The target is a DUF503 domain-containing protein from Clostridia, possibly a single domain of it: MLVVGICSFDLLLHEGASLKEKRMIVQSLMKRVSSRYNVSVAEIDKQDKWQIAGIGFSCVGNDRRHVERMLQEILRFIEADGRGEVMNIEREMIT

The starting binder is a nanobody: QVQLVETGGGSVQAGDSLTLSCAASERIPNVLFLGWYRQVPGKEREPVAALFVYYGTTNYADSVEGRFTISRDNAKNTMYLRMSSLKPEDTAVYYCAAPVIDRGGKFYDYWGQGTQVTVSS

Predicted complex (target, then binder):
């Protein structure tokens, strides 16, 4: 059975930075996520705003509970990274 | 609802200075930064300048660095963009913005209606 997990969130950086600096931080985070997990991840919103970025990711599997654990594990990884505060989390499961 | 109103736009010649104002109808709590953006018709709105409220620091687009200065007057709930050494390339509609994260973590993006700046060569 195909299960798709989708998650979006905002990343609020701890201090003001240039847009270039924000983009580098976000890109580094996304690269570390995609290197560790089998997911698709992208900056999906707020690209032209200082201090905050909208990020989305998706993963696929054959078991709902497994996909739910993957989404939660990825969120914990992002929170533990410490680059910013994760907020406005939205999740959806498609079966 | 909070409203932002830009004033101070107009037509000037290259090399002139102009100061834009952005007045808020009331004090806005939990603002991340105060920002100026500009838009040329047919192009995407682009960031110009930011004042980070908590830190008091500023950031500018490369194209305006050294020529533009963002500031605020808290007593008047007003921010400013002082523009000097204006170029024809600075011609645009200028917008002020005040993004907020409320106590529940929800994002709100307040925008003004815009003010036209026209710089003739």
């Amino acid at each position: 059975m195909l299960v798709v997990g989708i998650c979006s969130f905002d990343l609020l950086l701890h201090e003001g930075a240039s847009l270039k600096e924000k983009r580098m931080i976000v890109q580094s985070l996304m690269k570390r996520v995609s290197s560790r997990y089998n997911v698709s991840v992208a900056e999906i919103d707020k690209q032209d705003k200082w201090q905050i970025a909208g990020i989305g990711f998706s993963c696929v599997g054959n078991d709902r509970r497994h996909v739910e654990r993957m989404l939660q594990e990825i969120l914990r990884f992002i929170e533990a990274d410490g680059r910013g505060e994760v907020m406005n989390i939205e999740r959806e499961m498609i079966t | 609802q909070v409203q932002l109103v830009e004033t101070g736009g107009g037509s000037v010649q290259a090399g002139d200075s102009l100061t834009l104002s952005c007045a808020a109808s009331e004090r806005i709590p939990n603002v991340l930064f105060l920002g100026w953006y500009r838009q040329v018709p047919g192009k995407e709105r682009e960031p110009v300048a930011a004042l980070f409220v908590y830190y008091g620091t500023t950031n500018y687009a490369d194209s305006v660095e050294g020529r533009f200065t963002i500031s605020r007057d808290n007593a008047k709930n007003t921010m400013y963009l002082r523009m000097s050494s204006l170029k024809p390339e600075d011609t645009a509609v200028y917008y002020c913005a005040a993004p907020v994260i409320d106590r529940g973590g929800k994002f709100y993006d307040y925008w003004g209606q815009g003010t036209q700046v026209t710089v003739s060569s």

The site centers on the target's loop residues Lys46, Asp48, Lys49, Trp50 and Gln51. Beside them lie another loop around Gly16 and Ser18, Leu19 in a helix, and the strand residues Leu12, Ile52 and Met87. Numbering is sequential along each chain and follows no antibody scheme.

Every structure and binding effect described here is a computational prediction, not a measurement. Each variant is built on and compared with the baseline, the best design up to that point.

Q: What happens with glutamate in place of Leu32 and tryptophan in place of Phe107? In CDR1, Leu32 rests against the target's Leu12 and Ile52, while Phe107 in CDR3 lies against its Lys46, Lys49 and Ile52.

A: Computed binding goes down sharply, and no reliable complex emerges. A charge beside hydrophobic residues could be costly, as could a bulkier ring, but their effects cannot be separated here.

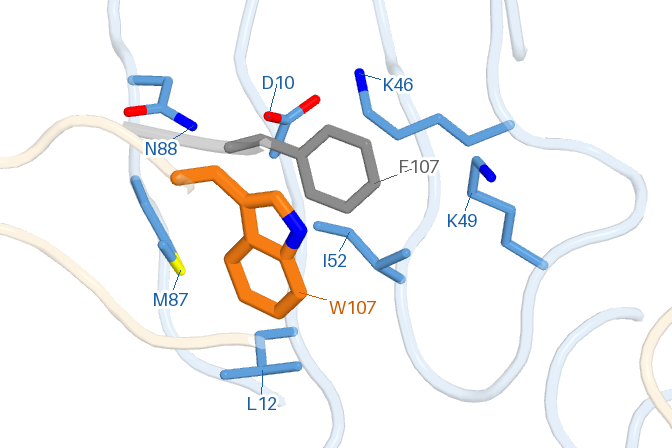
Tryptophan in place of Phe107 near the target's Lys46, Lys49 and Ile52, with the old side chain gray, the new one orange and target residues blue. Dashes in these pictures mark polar contacts in a single prediction; the text follows the consensus of the predictions, so the two can differ.

Q: What about tyrosine in place of Phe33, a CDR1 residue that packs against the target's Lys49 and Trp50?

A: The change is predicted to stabilize the complex, and this variant becomes the baseline. Tyrosine keeps the packing and adds a hydrogen bond to the backbone of Trp50. The likely advantage is a hydroxyl that finds a partner while the ring goes on doing its job.

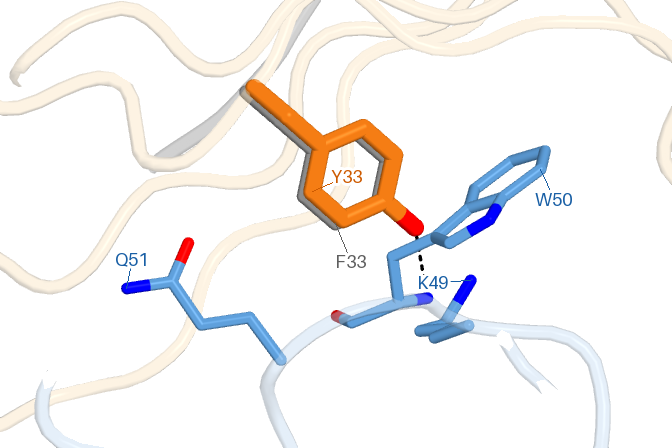
Tyrosine in place of Phe33, with the target's Lys49, Trp50 and Gln51.

Q: How does glycine in place of Tyr33 fare, given that the tyrosine touches the target's Lys49 and Trp50 and bonds to the latter's backbone?

A: It is strongly disfavored by the calculation, which finds no dependable binding arrangement. With no side chain, glycine presumably leaves a gap against the target's loop and may also loosen CDR1.

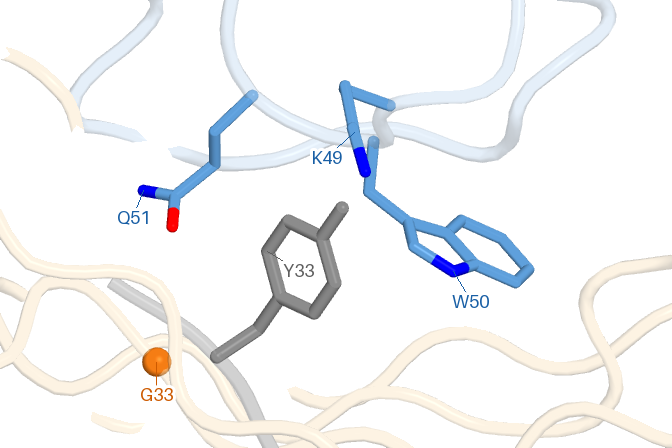
Glycine in place of Tyr33, beside the target's Lys49, Trp50 and Gln51.

Q: What follows from valine in place of Ala50 and asparagine in place of Tyr55, both in CDR2? Ala50 touches the target's Trp50, and Tyr55 lies against its Glu15.

A: Computed binding is about level, so the baseline stays. Valine still meets Trp50, while asparagine makes no lasting contact. The binder's Tyr54 now packs on Glu15 and bonds to the backbone of Gly16, but its Asn59 loses hold of Trp50. These gains and losses may cancel.

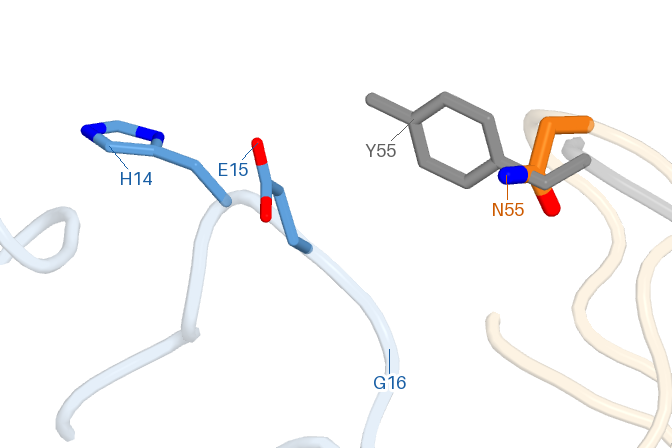
Asparagine in place of Tyr55, near the target's His14, Glu15 and Gly16.

Q: And histidine in place of Asn59 with tyrosine in place of Gly105? Asn59 in CDR2 touches the target's Ser18 and Trp50 and hydrogen-bonds to Trp50, while Gly105 in CDR3 just grazes its Met87.

A: The pair is expected to hurt. Histidine packs against Ala17, Ser18 and Trp50 without the hydrogen bond, and tyrosine only brushes Glu85, Met87 and Asn88. Other variants lose that bond at no net cost, so losing the flexible glycine may also matter.

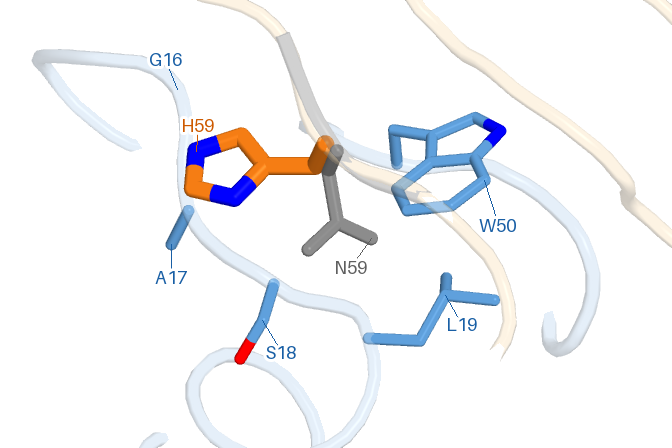
Histidine in place of Asn59, with the target's Ala17, Ser18 and Trp50.

Q: What comes of tryptophan in place of Tyr33 and proline in place of Tyr55? The first tyrosine packs on the target's Lys49 and Trp50 and bonds to the Trp50 backbone, and the second touches its Glu15.

A: The calculation has no clear preference, and the baseline is kept. Tryptophan lacks the hydrogen bond but extends the packing to Gln51 and Ile52, which plausibly compensates. Proline only skims Glu15 and Gly16, while the binder's Tyr54 picks up contact with Glu15 and a backbone-to-backbone bond with Gly16.

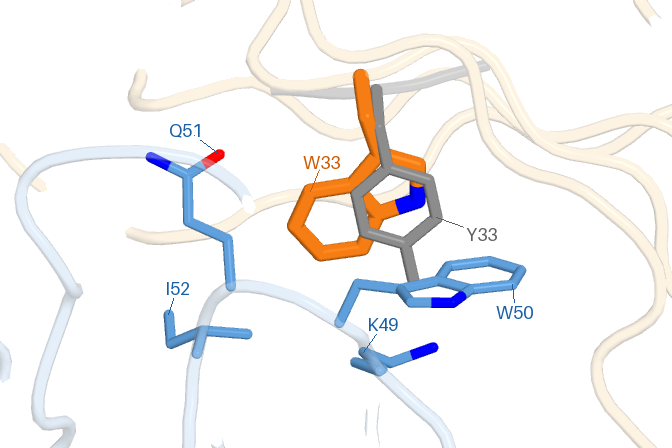
Tryptophan in place of Tyr33, with the target's Lys49, Trp50, Gln51 and Ile52.

Q: What is the effect of valine in place of Pro99, a CDR3 residue with no consistent target contact?

A: Computed binding hardly moves, and the change is not kept. Valine lightly touches the target's Lys49 and Ile52. The binder's Leu32 reaches Gln51, its Gly105 backbone bonds to Asn88, and its Phe107 gains Asp10 but loses Lys49. The loop seems to resettle without net benefit.

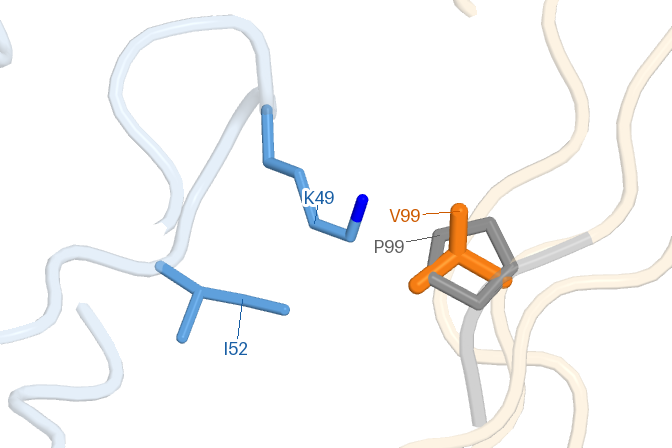
Valine in place of Pro99, near the target's Lys49 and Ile52.

Q: What about aspartate in place of Ile101, the CDR3 residue that packs against the target's Met87?

A: This is predicted to destabilize the complex greatly. Aspartate makes only glancing contact with Leu12 and Met87, and a short, charged side chain probably suits that greasy patch poorly. The binder's Tyr33 gains contact with Gln51 and its Gly105 a backbone bond to Asn88, without rescuing the variant.

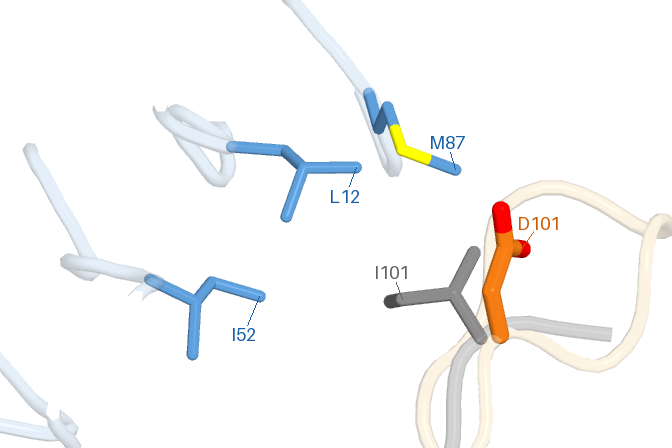
Aspartate in place of Ile101, with the target's Leu12, Ile52 and Met87.

Q: How does the complex respond to asparagine in place of Asp109, which forms a salt bridge from CDR3 to the target's Lys49?

A: Computed binding goes down. Asparagine is left with only a faint touch on Lys49. Because it is nearly the same size as aspartate but neutral, the missing charge is the likely cause.

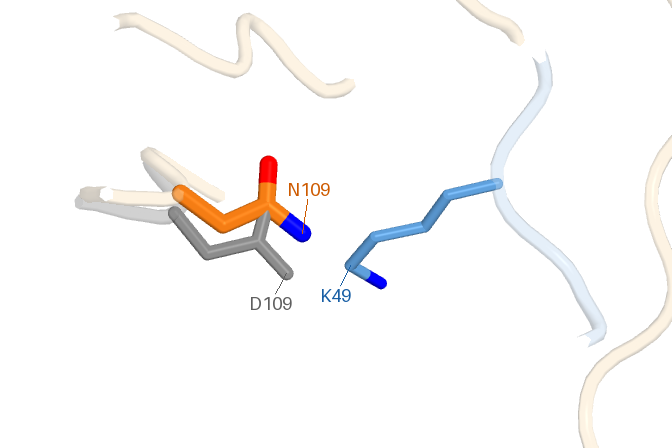
Asparagine in place of Asp109, beside the target's Lys49.

Q: What happens with lysine in place of Tyr33 and leucine in place of Tyr55? Tyr33 meets the target's Lys49 and Trp50, including a hydrogen bond to the backbone, and Tyr55 meets its Glu15.

A: The combination is expected to hurt badly, and the binder's placement becomes uncertain. Suspicion falls on the lysine, since Tyr55 has already been replaced without net loss, though this pair alone cannot settle it.

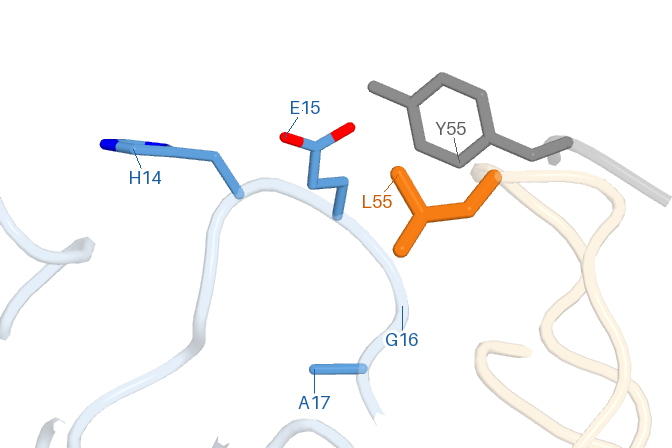
Leucine in place of Tyr55, overlaid on the baseline's pose near the target's His14, Glu15, Gly16 and Ala17.

Q: What does lysine in place of Leu32 do, where the leucine sits against the target's Leu12 and Ile52?

A: The calculation disfavors it heavily. Lysine keeps contact with Leu12 but loses Ile52, and the binder's Ile101 gains contact with Leu12. Together with the earlier glutamate variant, this suggests that the hydrophobic patch resists a charge of either sign.

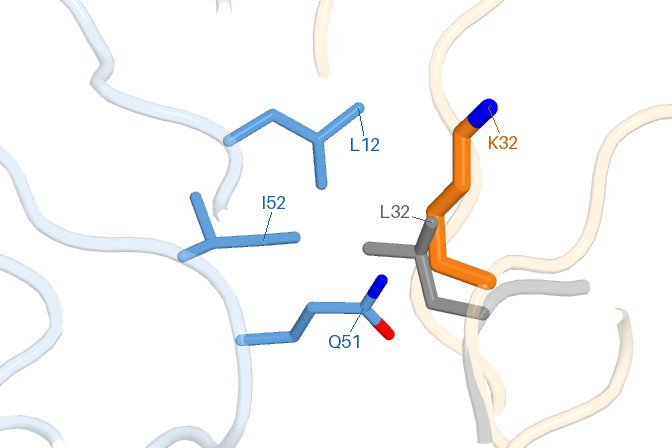
Lysine in place of Leu32, with the target's Leu12, Gln51 and Ile52.

Q: And leucine in place of Ile101 together with serine in place of Asp109? The isoleucine packs on the target's Met87, and the aspartate pairs with its Lys49.

A: Computed binding drops steeply. Leucine still packs on Met87 and the binder's Gly105 backbone gains a bond to Asn88, but serine scarcely reaches Lys49. The lost salt bridge probably contributes. The drop exceeds that with asparagine at 109, so serine's smaller size or leucine's different branching may add to it.

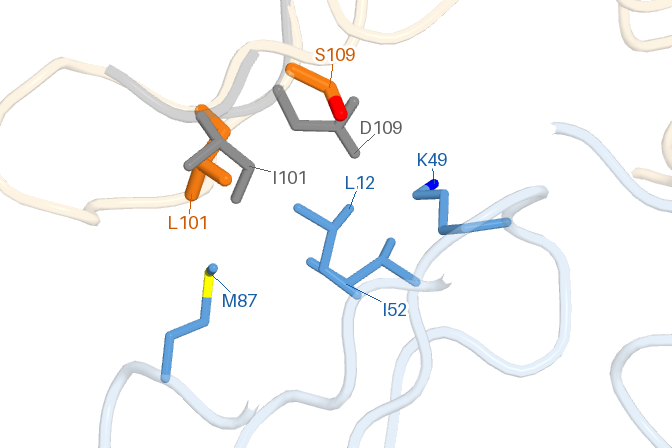
Leucine in place of Ile101 and serine in place of Asp109, with the target's Leu12, Lys49, Ile52 and Met87.

Q: How does aspartate in place of Pro99 fare, given that the proline has no lasting contact with the target?

A: It is predicted to destabilize the complex, even though it packs against the target's Lys49 and forms a salt bridge with it. The binder's Tyr33 trades Lys49 for Gln51, and its Asn59 gains Ala17. Its framework residue Tyr37 loses both packing and a backbone hydrogen bond with the target's Asp48. The new ion pair seems to disturb more valuable contacts.

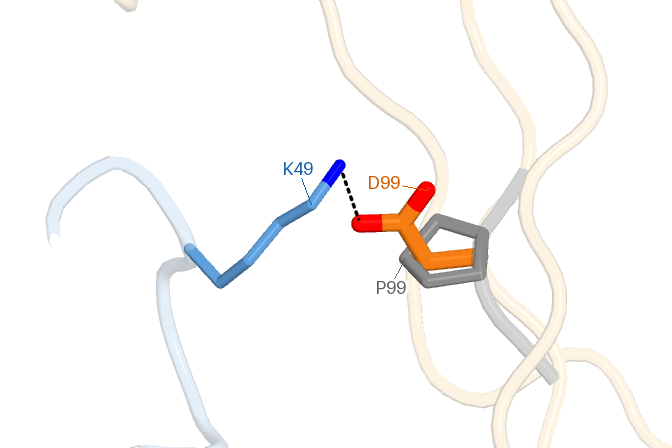
Aspartate in place of Pro99, beside the target's Lys49.

Q: What follows from tryptophan in place of Phe52 and isoleucine in place of Asn59? In CDR2, Phe52 lies against the target's Gly16 and Trp50, while Asn59 touches its Ser18 and both packs on and bonds to Trp50.

A: The pair is expected to make little difference, and the baseline stands. Tryptophan adds contact with Glu15 and Gln51, hydrogen-bonding to the latter. Isoleucine packs on Gly16, Ser18 and Trp50 but cannot form asparagine's bond. The binder's Ile101 gains Leu12 and its Tyr33 loses Lys49, so the trades may even out.

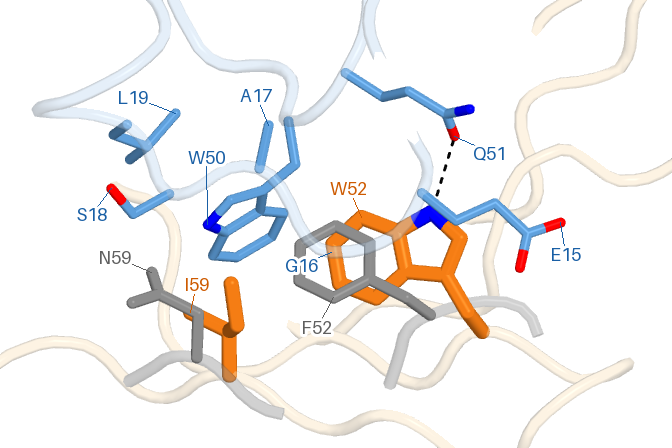
Tryptophan in place of Phe52 and isoleucine in place of Asn59, with the target's Glu15, Gly16, Ser18, Trp50 and Gln51.

Q: What about lysine in place of Tyr33 on its own, at the position that packs on the target's Lys49 and Trp50 and bonds to the Trp50 backbone?

A: Computed binding goes far down, with no trustworthy model of the complex. This change is therefore enough to account for the earlier result with leucine at 55. Lysine lacks a flat ring and would put a positive charge near Lys49, both plausible liabilities.

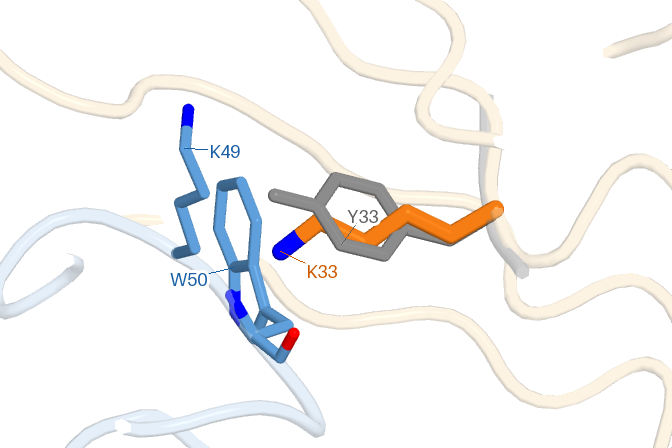
Lysine in place of Tyr33, overlaid on the baseline's pose with the target's Lys49 and Trp50.

Q: What comes of isoleucine in place of Ala50 and tyrosine in place of Asn59? Both original residues touch the target's Trp50, and Asn59 also hydrogen-bonds to it and contacts Ser18.

A: The pair is strongly disfavored by the calculation, and no convincing docked structure results. Enlarging both side chains may overcrowd the space around Trp50. Valine at 50 and isoleucine at 59 are tolerated in separate variants, so some room exists, and neither change here can be singled out.

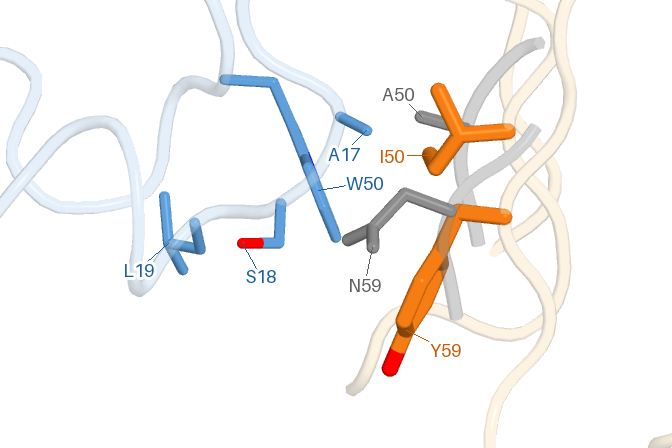
Isoleucine in place of Ala50 and tyrosine in place of Asn59, with the target's Ala17, Ser18, Leu19 and Trp50.

Q: What is the effect of arginine in place of Ile101, which rests on the target's Met87?

A: It is expected to hurt, though less than aspartate does. Arginine keeps the Met87 packing and forms a salt bridge with the target's Glu85, while the binder's Tyr33 gains contact with Gln51. Its long chain may partly stand in for isoleucine, but the compact hydrophobic residue seems to fit better.

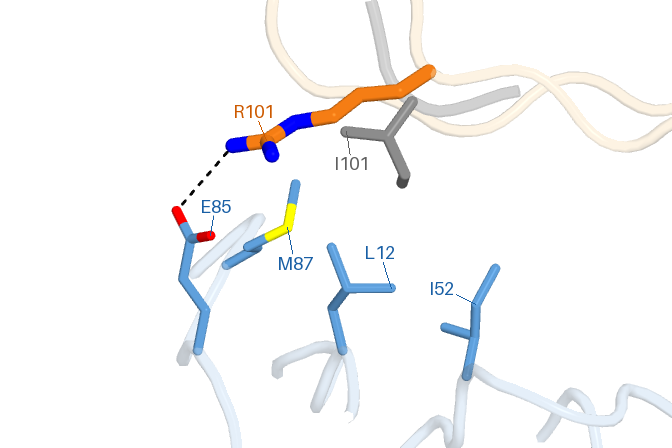
Arginine in place of Ile101, with the target's Leu12, Ile52, Glu85 and Met87.

Q: How about lysine in place of Tyr54 and serine in place of Tyr55, in CDR2? Tyr54 has no regular target contact, and Tyr55 packs against the target's Glu15.

A: Computed binding goes up, and this variant becomes the baseline. Neither new residue holds a steady contact with the target, so the contacts do not explain the gain. Lysine might feel a longer-range attraction to Glu15, or the polar pair might suit an exposed loop, but neither change is tested alone.

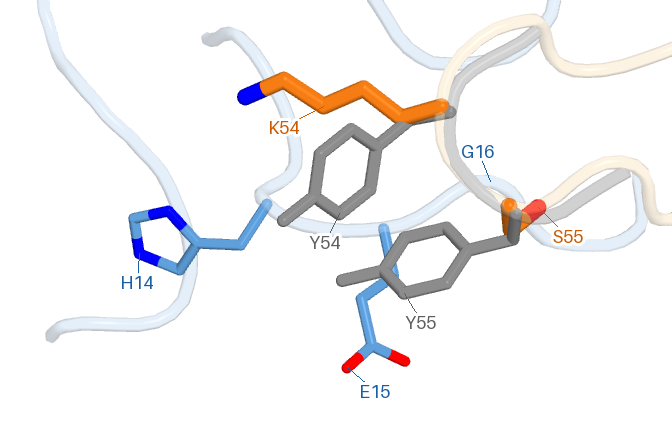
Lysine in place of Tyr54 and serine in place of Tyr55, near the target's His14, Glu15 and Gly16.

The best design overall carries tyrosine in place of Phe33, lysine in place of Tyr54 and serine in place of Tyr55. Its computed binding is far better than the starting nanobody's, and its interface is modelled with confidence.

Its sequence is: QVQLVETGGGSVQAGDSLTLSCAASERIPNVLYLGWYRQVPGKEREPVAALFVKSGTTNYADSVEGRFTISRDNAKNTMYLRMSSLKPEDTAVYYCAAPVIDRGGKFYDYWGQGTQVTVSS

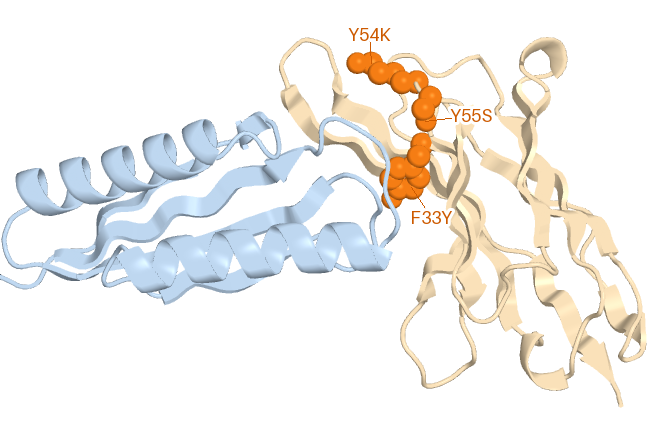
The whole final complex, with the target pale blue, the binder pale orange and side chains that differ from the start as orange spheres.

The predictions favor a binder that surrounds the target's Trp50, here with Tyr33, Tyr37, Pro47, Ala50, Phe52 and Asn59. Position 33 calls for an aromatic ring, with tyrosine preferred to phenylalanine, probably for its bond to the target's backbone. Tyr37's bond to the backbone of the target's Asp48 also appears worth preserving.

The target's Lys49 is best met by an acidic side chain at binder position 109, with Phe107 packed alongside. The patch formed by its Leu12, Ile52 and Met87 favors hydrophobic partners, namely leucine at 32 and isoleucine at 101. Binder positions 54 and 55 need no steady contact, and the polar pair of lysine and serine is preferred there.

The calculations argue against charges at 32 or 101, glycine or lysine at 33, a neutral residue at 109, and large side chains at 50 and 59 together. They also caution against adding a salt bridge at the expense of the existing fit, as aspartate at 99 and arginine at 101 each form one and still lower predicted binding.